Scientist: The target is a GNAT family acetyltransferase from Eubacteriales, or possibly one domain of it: MNNRKSFYDVSSFYNKKAILKCSFKGMRYQVQGVSKEDDEKVLQADVWPEPFCYEKTPLDFHTVKEFEYSEDGLDKVYGWICEQYEARKDEWDFALKNPLDKAKQMGLM

The starting binder is a nanobody: QVQLQESGGGLVQAGGSLRLSCAVSGIIFSDLNFYWYRQAPGKQRELVAIILTKDKTDYADSAKGRFTISRDNTKNTVYLQMDNLKPEDTAVYYCNADNASDDYWGQGTQVTVSS

Predicted starting complex, target first:
Amino acid sequence: MNNRKSFYDVSSFYNKKAILKCSFKGMRYQVQGVSKEDDEKVLQADVWPEPFCYEKTPLDFHTVKEFEYSEDGLDKVYGWICEQYEARKDEWDFALKNPLDKAKQMGLM
Amino acid sequence: QVQLQESGGGLVQAGGSLRLSCAVSGIIFSDLNFYWYRQAPGKQRELVAIILTKDKTDYADSAKGRFTISRDNTKNTVYLQMDNLKPEDTAVYYCNADNASDDYWGQGTQVTVSS
Repeated sequence: MNNRKSFYDVSSFYNKKAILKCSFKGMRYQVQGVSKEDDEKVLQADVWPEPFCYEKTPLDFHTVKEFEYSEDGLDKVYGWICEQYEARKDEWDFALKNPLDKAKQMGLM
Repeated sequence: QVQLQESGGGLVQAGGSLRLSCAVSGIIFSDLNFYWYRQAPGKQRELVAIILTKDKTDYADSAKGRFTISRDNTKNTVYLQMDNLKPEDTAVYYCNADNASDDYWGQGTQVTVSS
């Protein structure tokens, strides 16, 4: 898995409305700050399989979780993404090695 | 601005060969996956070939053994070598590139295979 430093900090990255977009061995992930209706903010983490970008990948293949908008919340984002990688390693390995078969599974071919 | 420019399409007799090129500018070439899609009249666009950032490739069943995707990182260009062409390969061929979040398309190049 990529290291925790590669997720940056809330104060230096997510407060500036930057979006983390990355890949690791068949798993893609995105982390961003999201404003809710009551001026509440969350960190939204989203994981999905290769080979396609966020927009090309059907919603059913995205796994999304929200976390507290804080440095502690970001640490939990990192832990959760690591758990998603390890718990679903066979899914990610399949996508990495068989991108056209993965595309067929997602209905994109 | 990111641009993908296809070339190399045209008219060829069945059994012939063509090499399509996709020249890429305005983005770091080595960070992208590349794809060739095609769309025949009245049909849905279909994925034909893929090349990942580490040069792993895969092909649709209709292309296996006849088509080869490759890239040249020094020329920022992706290729599709098409051999033993058949009339059913007639389509507009599109170059596509993406990474985790970005998706870029070329305008397409016509390939016509006559019997």

Where do they meet?

Colleague: With both chains numbered sequentially, the site centers on the target's loop from Glu50 to Cys53 and the helical Tyr54 to Lys56. Strand residues Lys21, Cys22 and Arg28 form one flank, and a hydrophobic patch of Pro99, Leu100 and Met109 forms another. All structures and binding outcomes here are computed, not measured. Each candidate mutates the reference, the best binder so far, and is compared with it.

Scientist: What happens with tyrosine 35 to arginine plus serine 101 to aspartate?

Colleague: In CDR1, Tyr35 rests on target Phe52 and hydrogen-bonds to the backbone of target Pro51. In CDR3, Ser101 touches target Lys21. Predicted affinity decreases, and no reliable pose emerges. Losing the aromatic contact may be responsible, but the mutations cannot be separated.

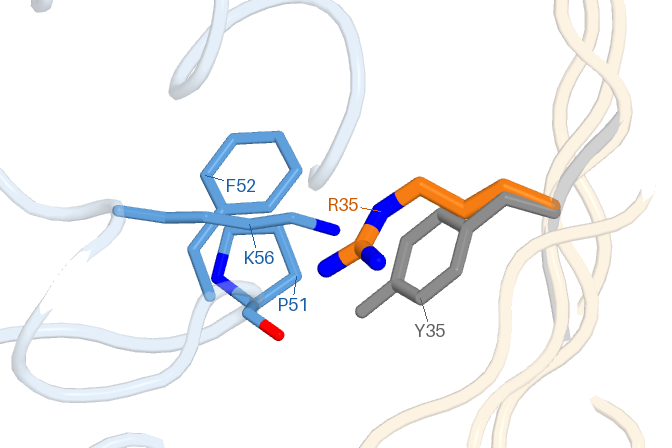
Tyrosine 35 to arginine, overlaid on the reference pose near target Pro51, Phe52 and Lys56, with the old side chain gray, the new orange and the target blue. These views use one predicted model apiece and draw its polar contacts as dashes; only those that persist from model to model count as bonds in the text.

Scientist: And aspartate 102 to leucine, in CDR3?

Colleague: Asp102 only grazes target Cys53. Predicted affinity is essentially unchanged, so the reference stays. Leucine makes just as little contact, suggesting a peripheral position, although binder Asp98 loses its hydrogen bond to the target's Cys53 backbone.

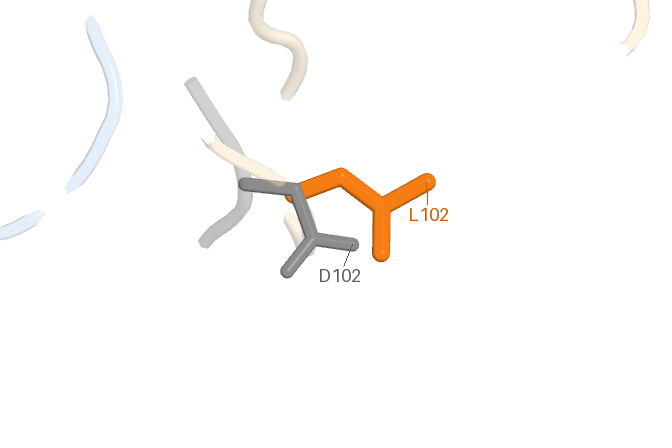
Aspartate 102 to leucine, with no target residue near enough to draw.

Scientist: What about isoleucine 50 to methionine?

Colleague: This CDR2 residue lies against target Pro51, Pro99 and Leu100. The candidate ranks about level and is not kept. Methionine contacts target Phe52, Leu100 and Met109, apparently exchanging one hydrophobic fit for a comparable one.

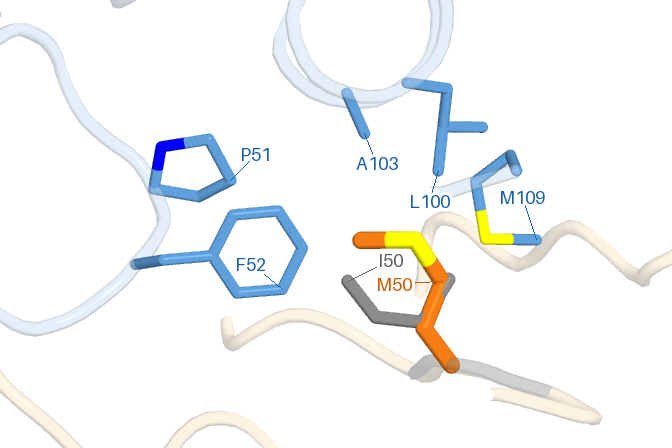
Isoleucine 50 to methionine near target Phe52, Leu100 and Met109, with the old binder overlaid on the new pose.

Scientist: Suppose we combine tyrosine 35 to valine with aspartate 58 to leucine.

Colleague: Tyr35 holds the target's central loop, while Asp58 in CDR2 sits against target Pro99 and Leu100. The pair comes out behind in the prediction, with its placement uncertain. Valine lacks tyrosine's reach and hydroxyl, and leucine offers no polar group, so either could contribute.

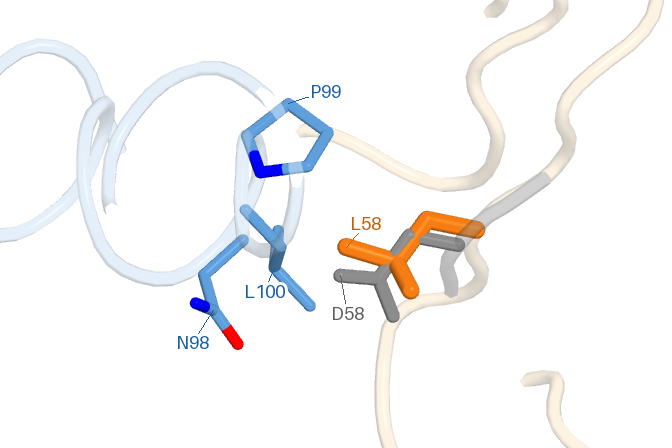
Aspartate 58 to leucine beside target Asn98, Pro99 and Leu100.

Scientist: How about alanine 100 to leucine with aspartate 103 to serine, both in CDR3?

Colleague: Ala100 touches target Lys21 and Cys22 and shares a backbone hydrogen bond with target Tyr54. Asp103 contacts target Cys53 and forms a salt bridge with target Lys56. Predicted affinity increases, and both mutations enter the reference.

Leucine keeps alanine's contacts and also reaches target Arg28. Serine gives up the salt bridge but still touches target Lys56, and its backbone bonds to target Glu55. Elsewhere, binder Tyr37 gains a hydrogen bond to target Lys56, binder Asp98 loses its bond to target Cys53, and binder Asp102 approaches the like-charged target Glu55. Fuller packing against the strands is a plausible reason, though neither mutation is isolated.

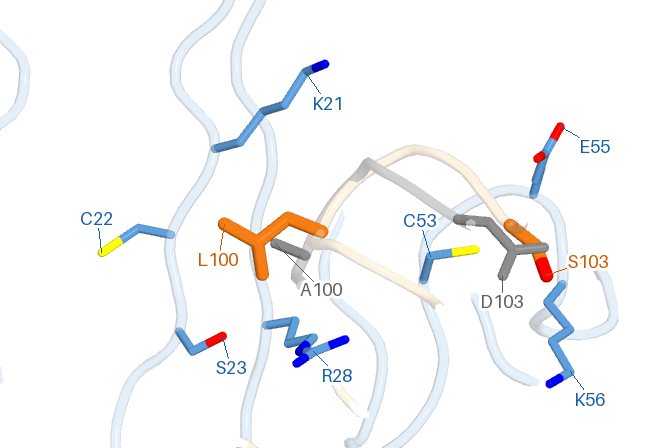
Alanine 100 to leucine and aspartate 103 to serine, with target Lys21, Cys22, Arg28, Glu55 and Lys56.

Scientist: From there, what do tyrosine 35 to aspartate and tyrosine 59 to arginine do?

Colleague: Tyr35 still engages target Pro51 and Phe52, whereas Tyr59 in CDR2 just brushes target Leu100. The combination is computed to be unfavorable. Asp35 forms a salt bridge with target Lys56, and Arg59 remains marginal. Binder Leu100 loses its backbone bond to target Tyr54, and binder Lys56 leaves target Lys97. The new charge pair seemingly cannot repay those losses and the missing ring.

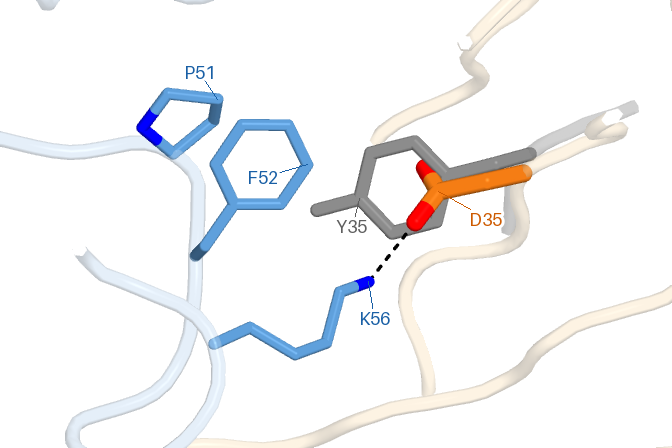
Tyrosine 35 to aspartate near target Pro51, Phe52 and Lys56.

Scientist: Take aspartate 58 to asparagine together with leucine 100 to arginine.

Colleague: In this reference, Asp58 touches target Pro99 and Leu100 and hydrogen-bonds to the latter's backbone. Binder Leu100 lies against target Lys21, Cys22 and Arg28. Predicted affinity falls sharply, and the pose is unresolved. Arginine could be repelled by those basic neighbors, but the asparagine may matter too.

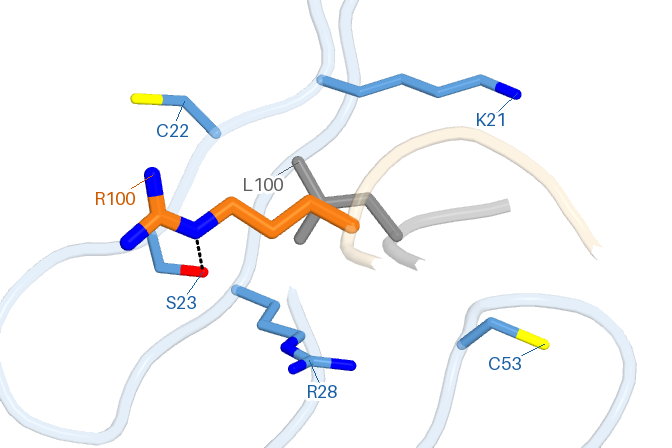
Leucine 100 to arginine near target Lys21, Cys22 and Arg28.

Scientist: What does isoleucine 50 to glutamate do?

Colleague: Ile50 now covers target Pro99 and Leu100. The candidate ranks far worse, without a dependable pose. Since methionine is tolerated, the likely problem is burying a charge against a nonpolar surface.

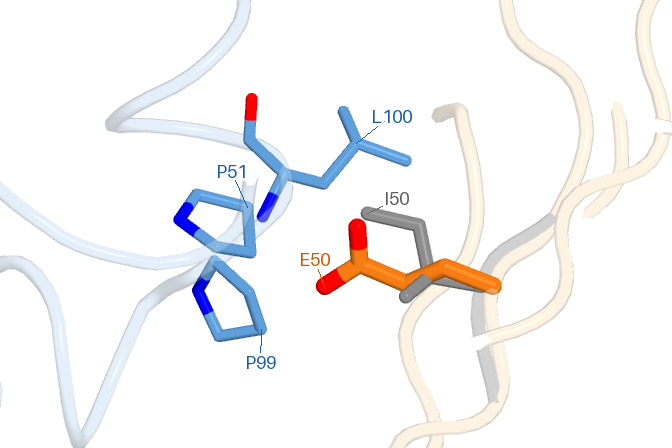
Isoleucine 50 to glutamate, overlaid on the reference pose by target Pro51, Pro99 and Leu100.

Scientist: And asparagine 33 to lysine with leucine 100 to phenylalanine?

Colleague: Asn33 in CDR1 hydrogen-bonds to the target's Pro51 backbone, and binder Leu100 sits on the strands. Predicted affinity decreases. Phenylalanine retains leucine's contacts and adds target Trp48, while binder Ser101 trades target Lys21 for a backbone bond with target Glu55. Lys33 loses the hydrogen bond and lies near the positive target Arg28. That repulsion may outweigh the extra packing, so phenylalanine's own effect is unknown.

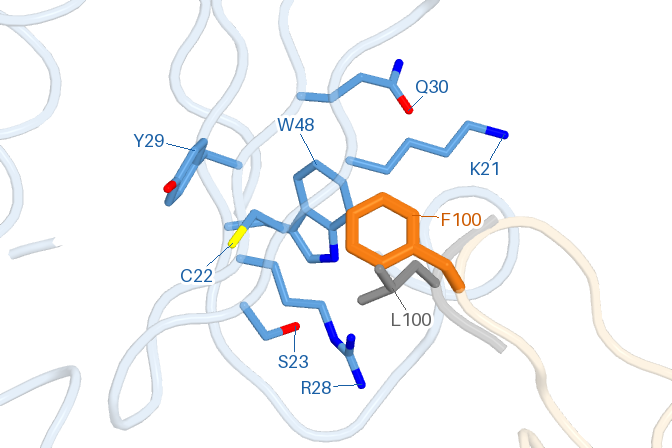
Leucine 100 to phenylalanine among target Lys21, Cys22, Arg28 and Trp48.

Scientist: What about aspartate 58 to asparagine alone?

Colleague: Asp58 supplies that hydrogen bond to the target's Leu100 backbone. The mutation comes out behind in the prediction, and the binder cannot be placed with confidence. Asparagine is nearly the same size, so the carboxylate itself probably matters. The steeper drop when Arg100 accompanies it suggests that arginine carries its own cost.

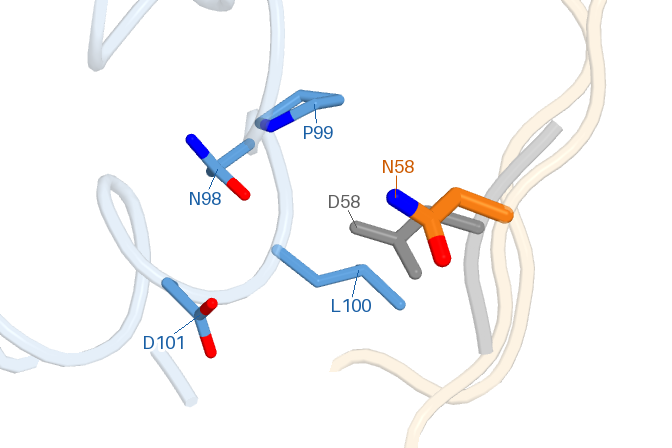
Aspartate 58 to asparagine near target Pro99, Leu100 and Asp101.

Scientist: Consider aspartate 98 to valine plus leucine 100 to valine.

Colleague: Asp98 in CDR3 touches target Cys53 and pairs with target Lys56, and binder Leu100 reaches target Arg28. The pair is computed to be strongly unfavorable, with no convincing arrangement. Valine is nonpolar and shorter than leucine, so a polar interaction and some packing may disappear together.

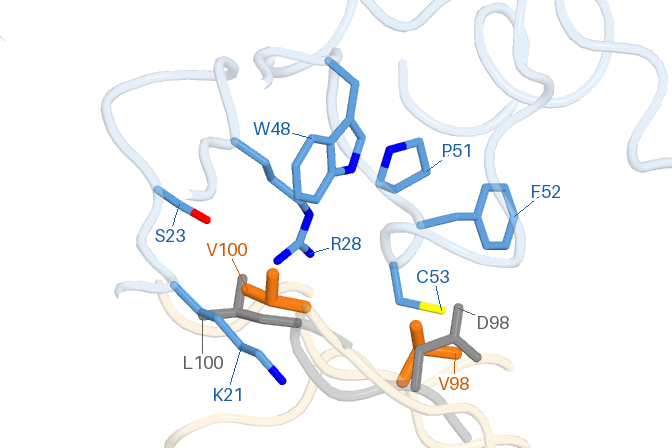
Aspartate 98 and leucine 100 each to valine, near target Lys21, Arg28, Phe52 and Cys53.

Scientist: How does isoleucine 50 to valine fare with aspartate 98 to asparagine?

Colleague: Ile50 contacts the hydrophobic patch, and Asp98 has its salt bridge to target Lys56. Predicted affinity falls steeply, leaving the pose in doubt. Trimming one side chain and neutralizing the other look conservative, but could loosen separate parts of the interface. Their shares are unclear.

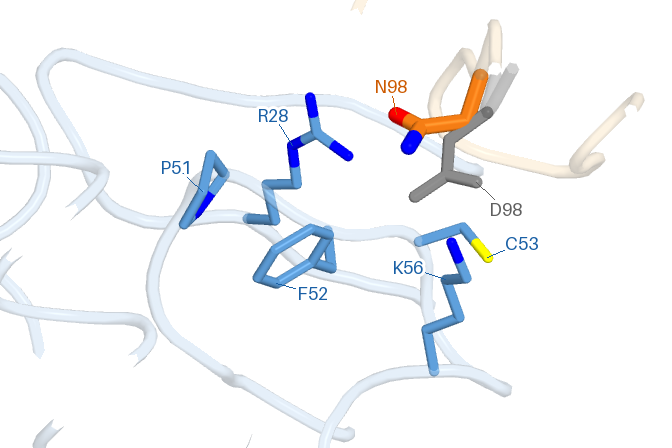
Aspartate 98 to asparagine near target Phe52, Cys53 and Lys56.

Scientist: And aspartate 58 to glutamate?

Colleague: Asp58 fits against target Pro99 and the backbone of target Leu100. This candidate ranks worse. Glutamate touches target Leu100 and Met109 and gains a salt bridge with target Lys104, but loses the proline contact and backbone bond. Taken with asparagine, this suggests that both length and charge matter.

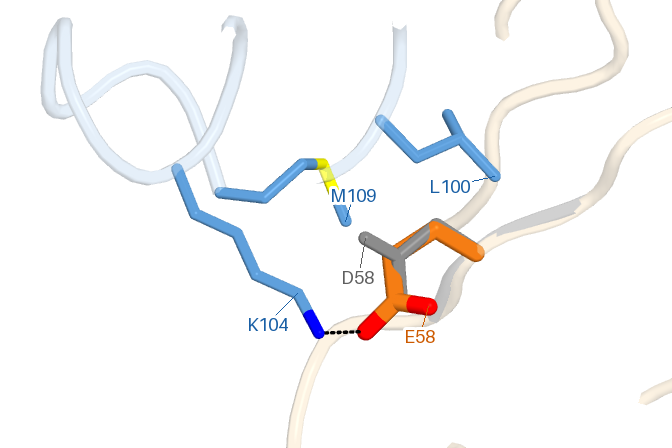
Aspartate 58 to glutamate by target Leu100, Lys104 and Met109, with the old binder overlaid on the new pose.

Scientist: What comes of tyrosine 35 to leucine with aspartate 98 to alanine?

Colleague: Tyr35 contacts target Pro51 and Phe52, and Asp98 contacts target Cys53 and Lys56. Predicted affinity decreases greatly, and no binding mode is clear. Neither new side chain can hydrogen-bond, which may leave the central loop poorly held.

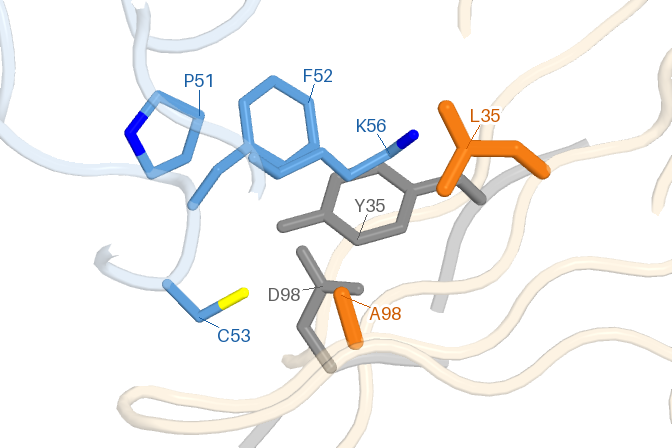
Tyrosine 35 to leucine and aspartate 98 to alanine around target Pro51, Phe52, Cys53 and Lys56.

Scientist: Suppose we pair tyrosine 59 to tryptophan with leucine 100 to serine.

Colleague: Tyr59 hardly meets target Leu100, while binder Leu100 is well packed on the strands. The candidate comes out behind in the prediction, with no trustworthy pose. Serine probably gives up that packing, although a bulkier tryptophan could also interfere.

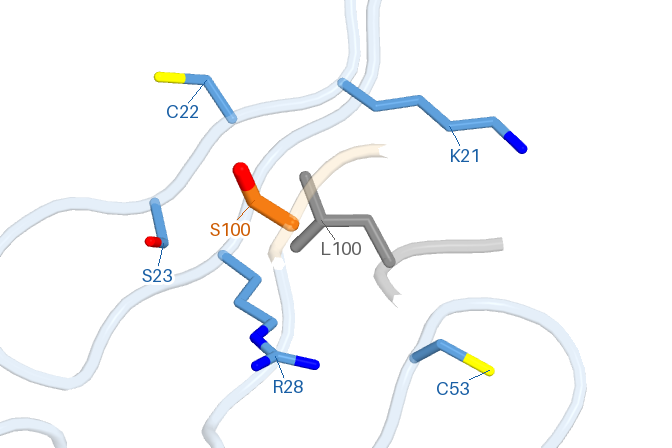
Leucine 100 to serine near target Lys21, Cys22 and Arg28.

Scientist: What about tyrosine 35 to arginine with tyrosine 59 to phenylalanine?

Colleague: Tyr35 lies on target Phe52, and Tyr59 skims target Leu100. The result ranks much worse, and its orientation is uncertain. Position 59 loses only a peripheral hydroxyl, so Arg35 is the likelier cause, though it is not isolated.

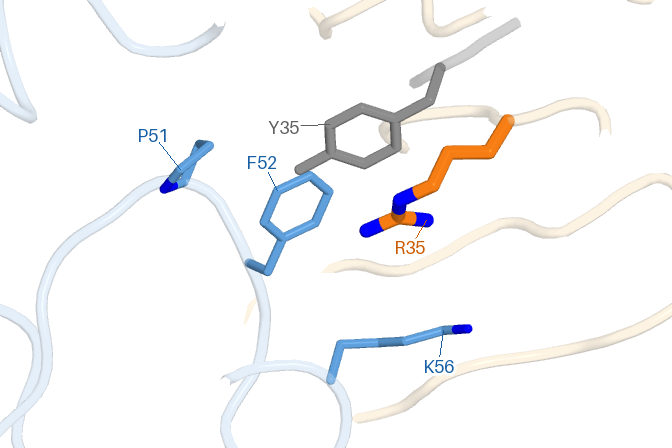
Tyrosine 35 to arginine beside target Pro51, Phe52 and Lys56.

Scientist: And leucine 100 to aspartate with aspartate 102 to tyrosine?

Colleague: Binder Leu100 touches target Lys21, Cys22 and Arg28, and Asp102 sits near the negative target Glu55. Predicted affinity falls, without a settled pose. Any benefit from complementing the basic residues or easing repulsion is apparently outweighed, perhaps by the loss of leucine's nonpolar bulk.

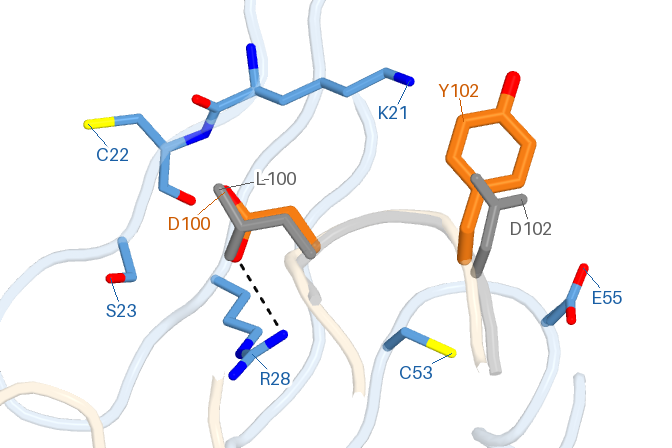
Leucine 100 to aspartate and aspartate 102 to tyrosine, with target Lys21, Arg28 and Glu55.

Scientist: What happens with aspartate 98 to glutamine?

Colleague: Asp98 leans on target Cys53 and forms its salt bridge with target Lys56. Predicted affinity rises substantially, and this becomes the reference.

Glutamine contacts target Phe52 and Cys53 and hydrogen-bonds to the Cys53 backbone. Binder Asn33 gains a bond to target Glu50, and binder Asp102 is no longer close to target Glu55. The salt bridge goes, as do the bonds from binder Tyr37 and Asn96 to target Lys56. Gripping the loop thus seems more valuable than holding that lysine. Asparagine may be too short for this, and valine and alanine lack the amide, though each appears only alongside another mutation.

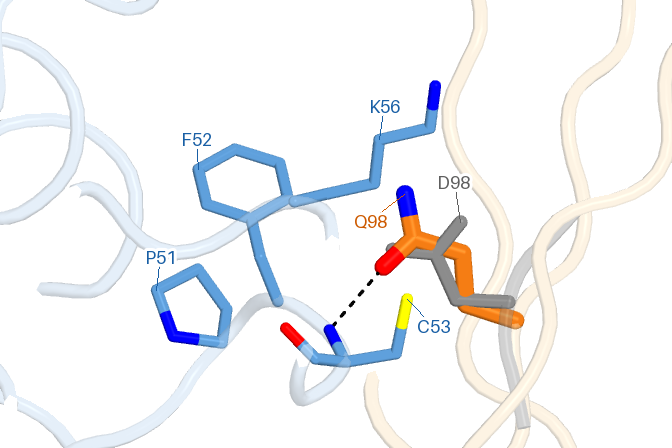
Aspartate 98 to glutamine with target Pro51, Phe52, Cys53 and Lys56.

Scientist: How about leucine 52 to asparagine with serine 103 to aspartate?

Colleague: Leu52 in CDR2 rests on target Pro99, and Ser103 on target Lys56. The pair is computed to be highly unfavorable, with no credible pose. Asparagine may spoil the hydrophobic contact, or the original aspartate may no longer suit this CDR3.

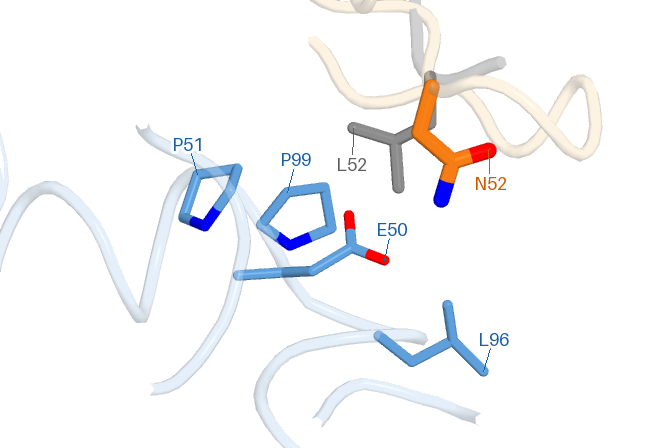
Leucine 52 to asparagine near target Glu50, Pro51, Leu96 and Pro99.

Scientist: Which design is best overall?

Colleague: The one carrying aspartate 98 to glutamine, alanine 100 to leucine and aspartate 103 to serine. It ranks far better than the start, although its predicted interface is only moderately confident. Its sequence is: QVQLQESGGGLVQAGGSLRLSCAVSGIIFSDLNFYWYRQAPGKQRELVAIILTKDKTDYADSAKGRFTISRDNTKNTVYLQMDNLKPEDTAVYYCNAQNLSDSYWGQGTQVTVSS

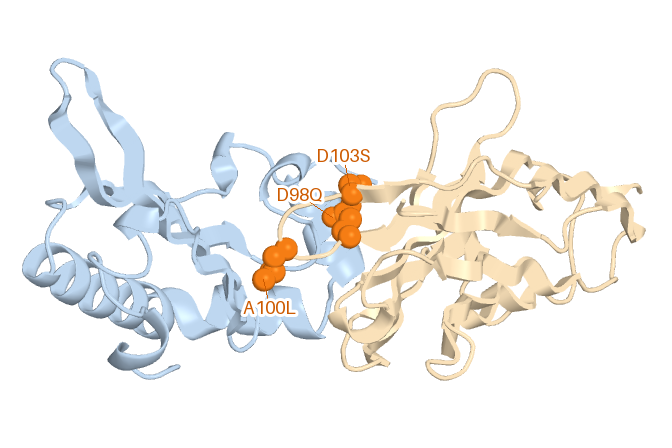
The final complex, with the target pale blue, the binder pale orange and the mutated side chains as orange spheres.

Scientist: So what does this target want from a binder?

Colleague: The predictions favor neutral side chains that pack against its Glu50 to Cys53 loop and hydrogen-bond to the backbone: binder Asn33, Tyr35 and especially Gln98. Against the target's Pro99, Leu100 and Met109, they favor hydrophobic binder residues, namely framework Leu47, Leu52 and isoleucine or methionine at 50, with a short carboxylate at 58. Binder position 100 appears to suit leucine, covering the strands while its backbone bonds to target Tyr54. That mutation is supported only together with Ser103.

They argue against burying a charge at binder position 50, neutralizing or lengthening Asp58 and, on evidence from paired mutations, replacing Tyr35 or putting positive charge near target Arg28. Above all, avoid trading close packing and backbone hydrogen bonds for a salt bridge.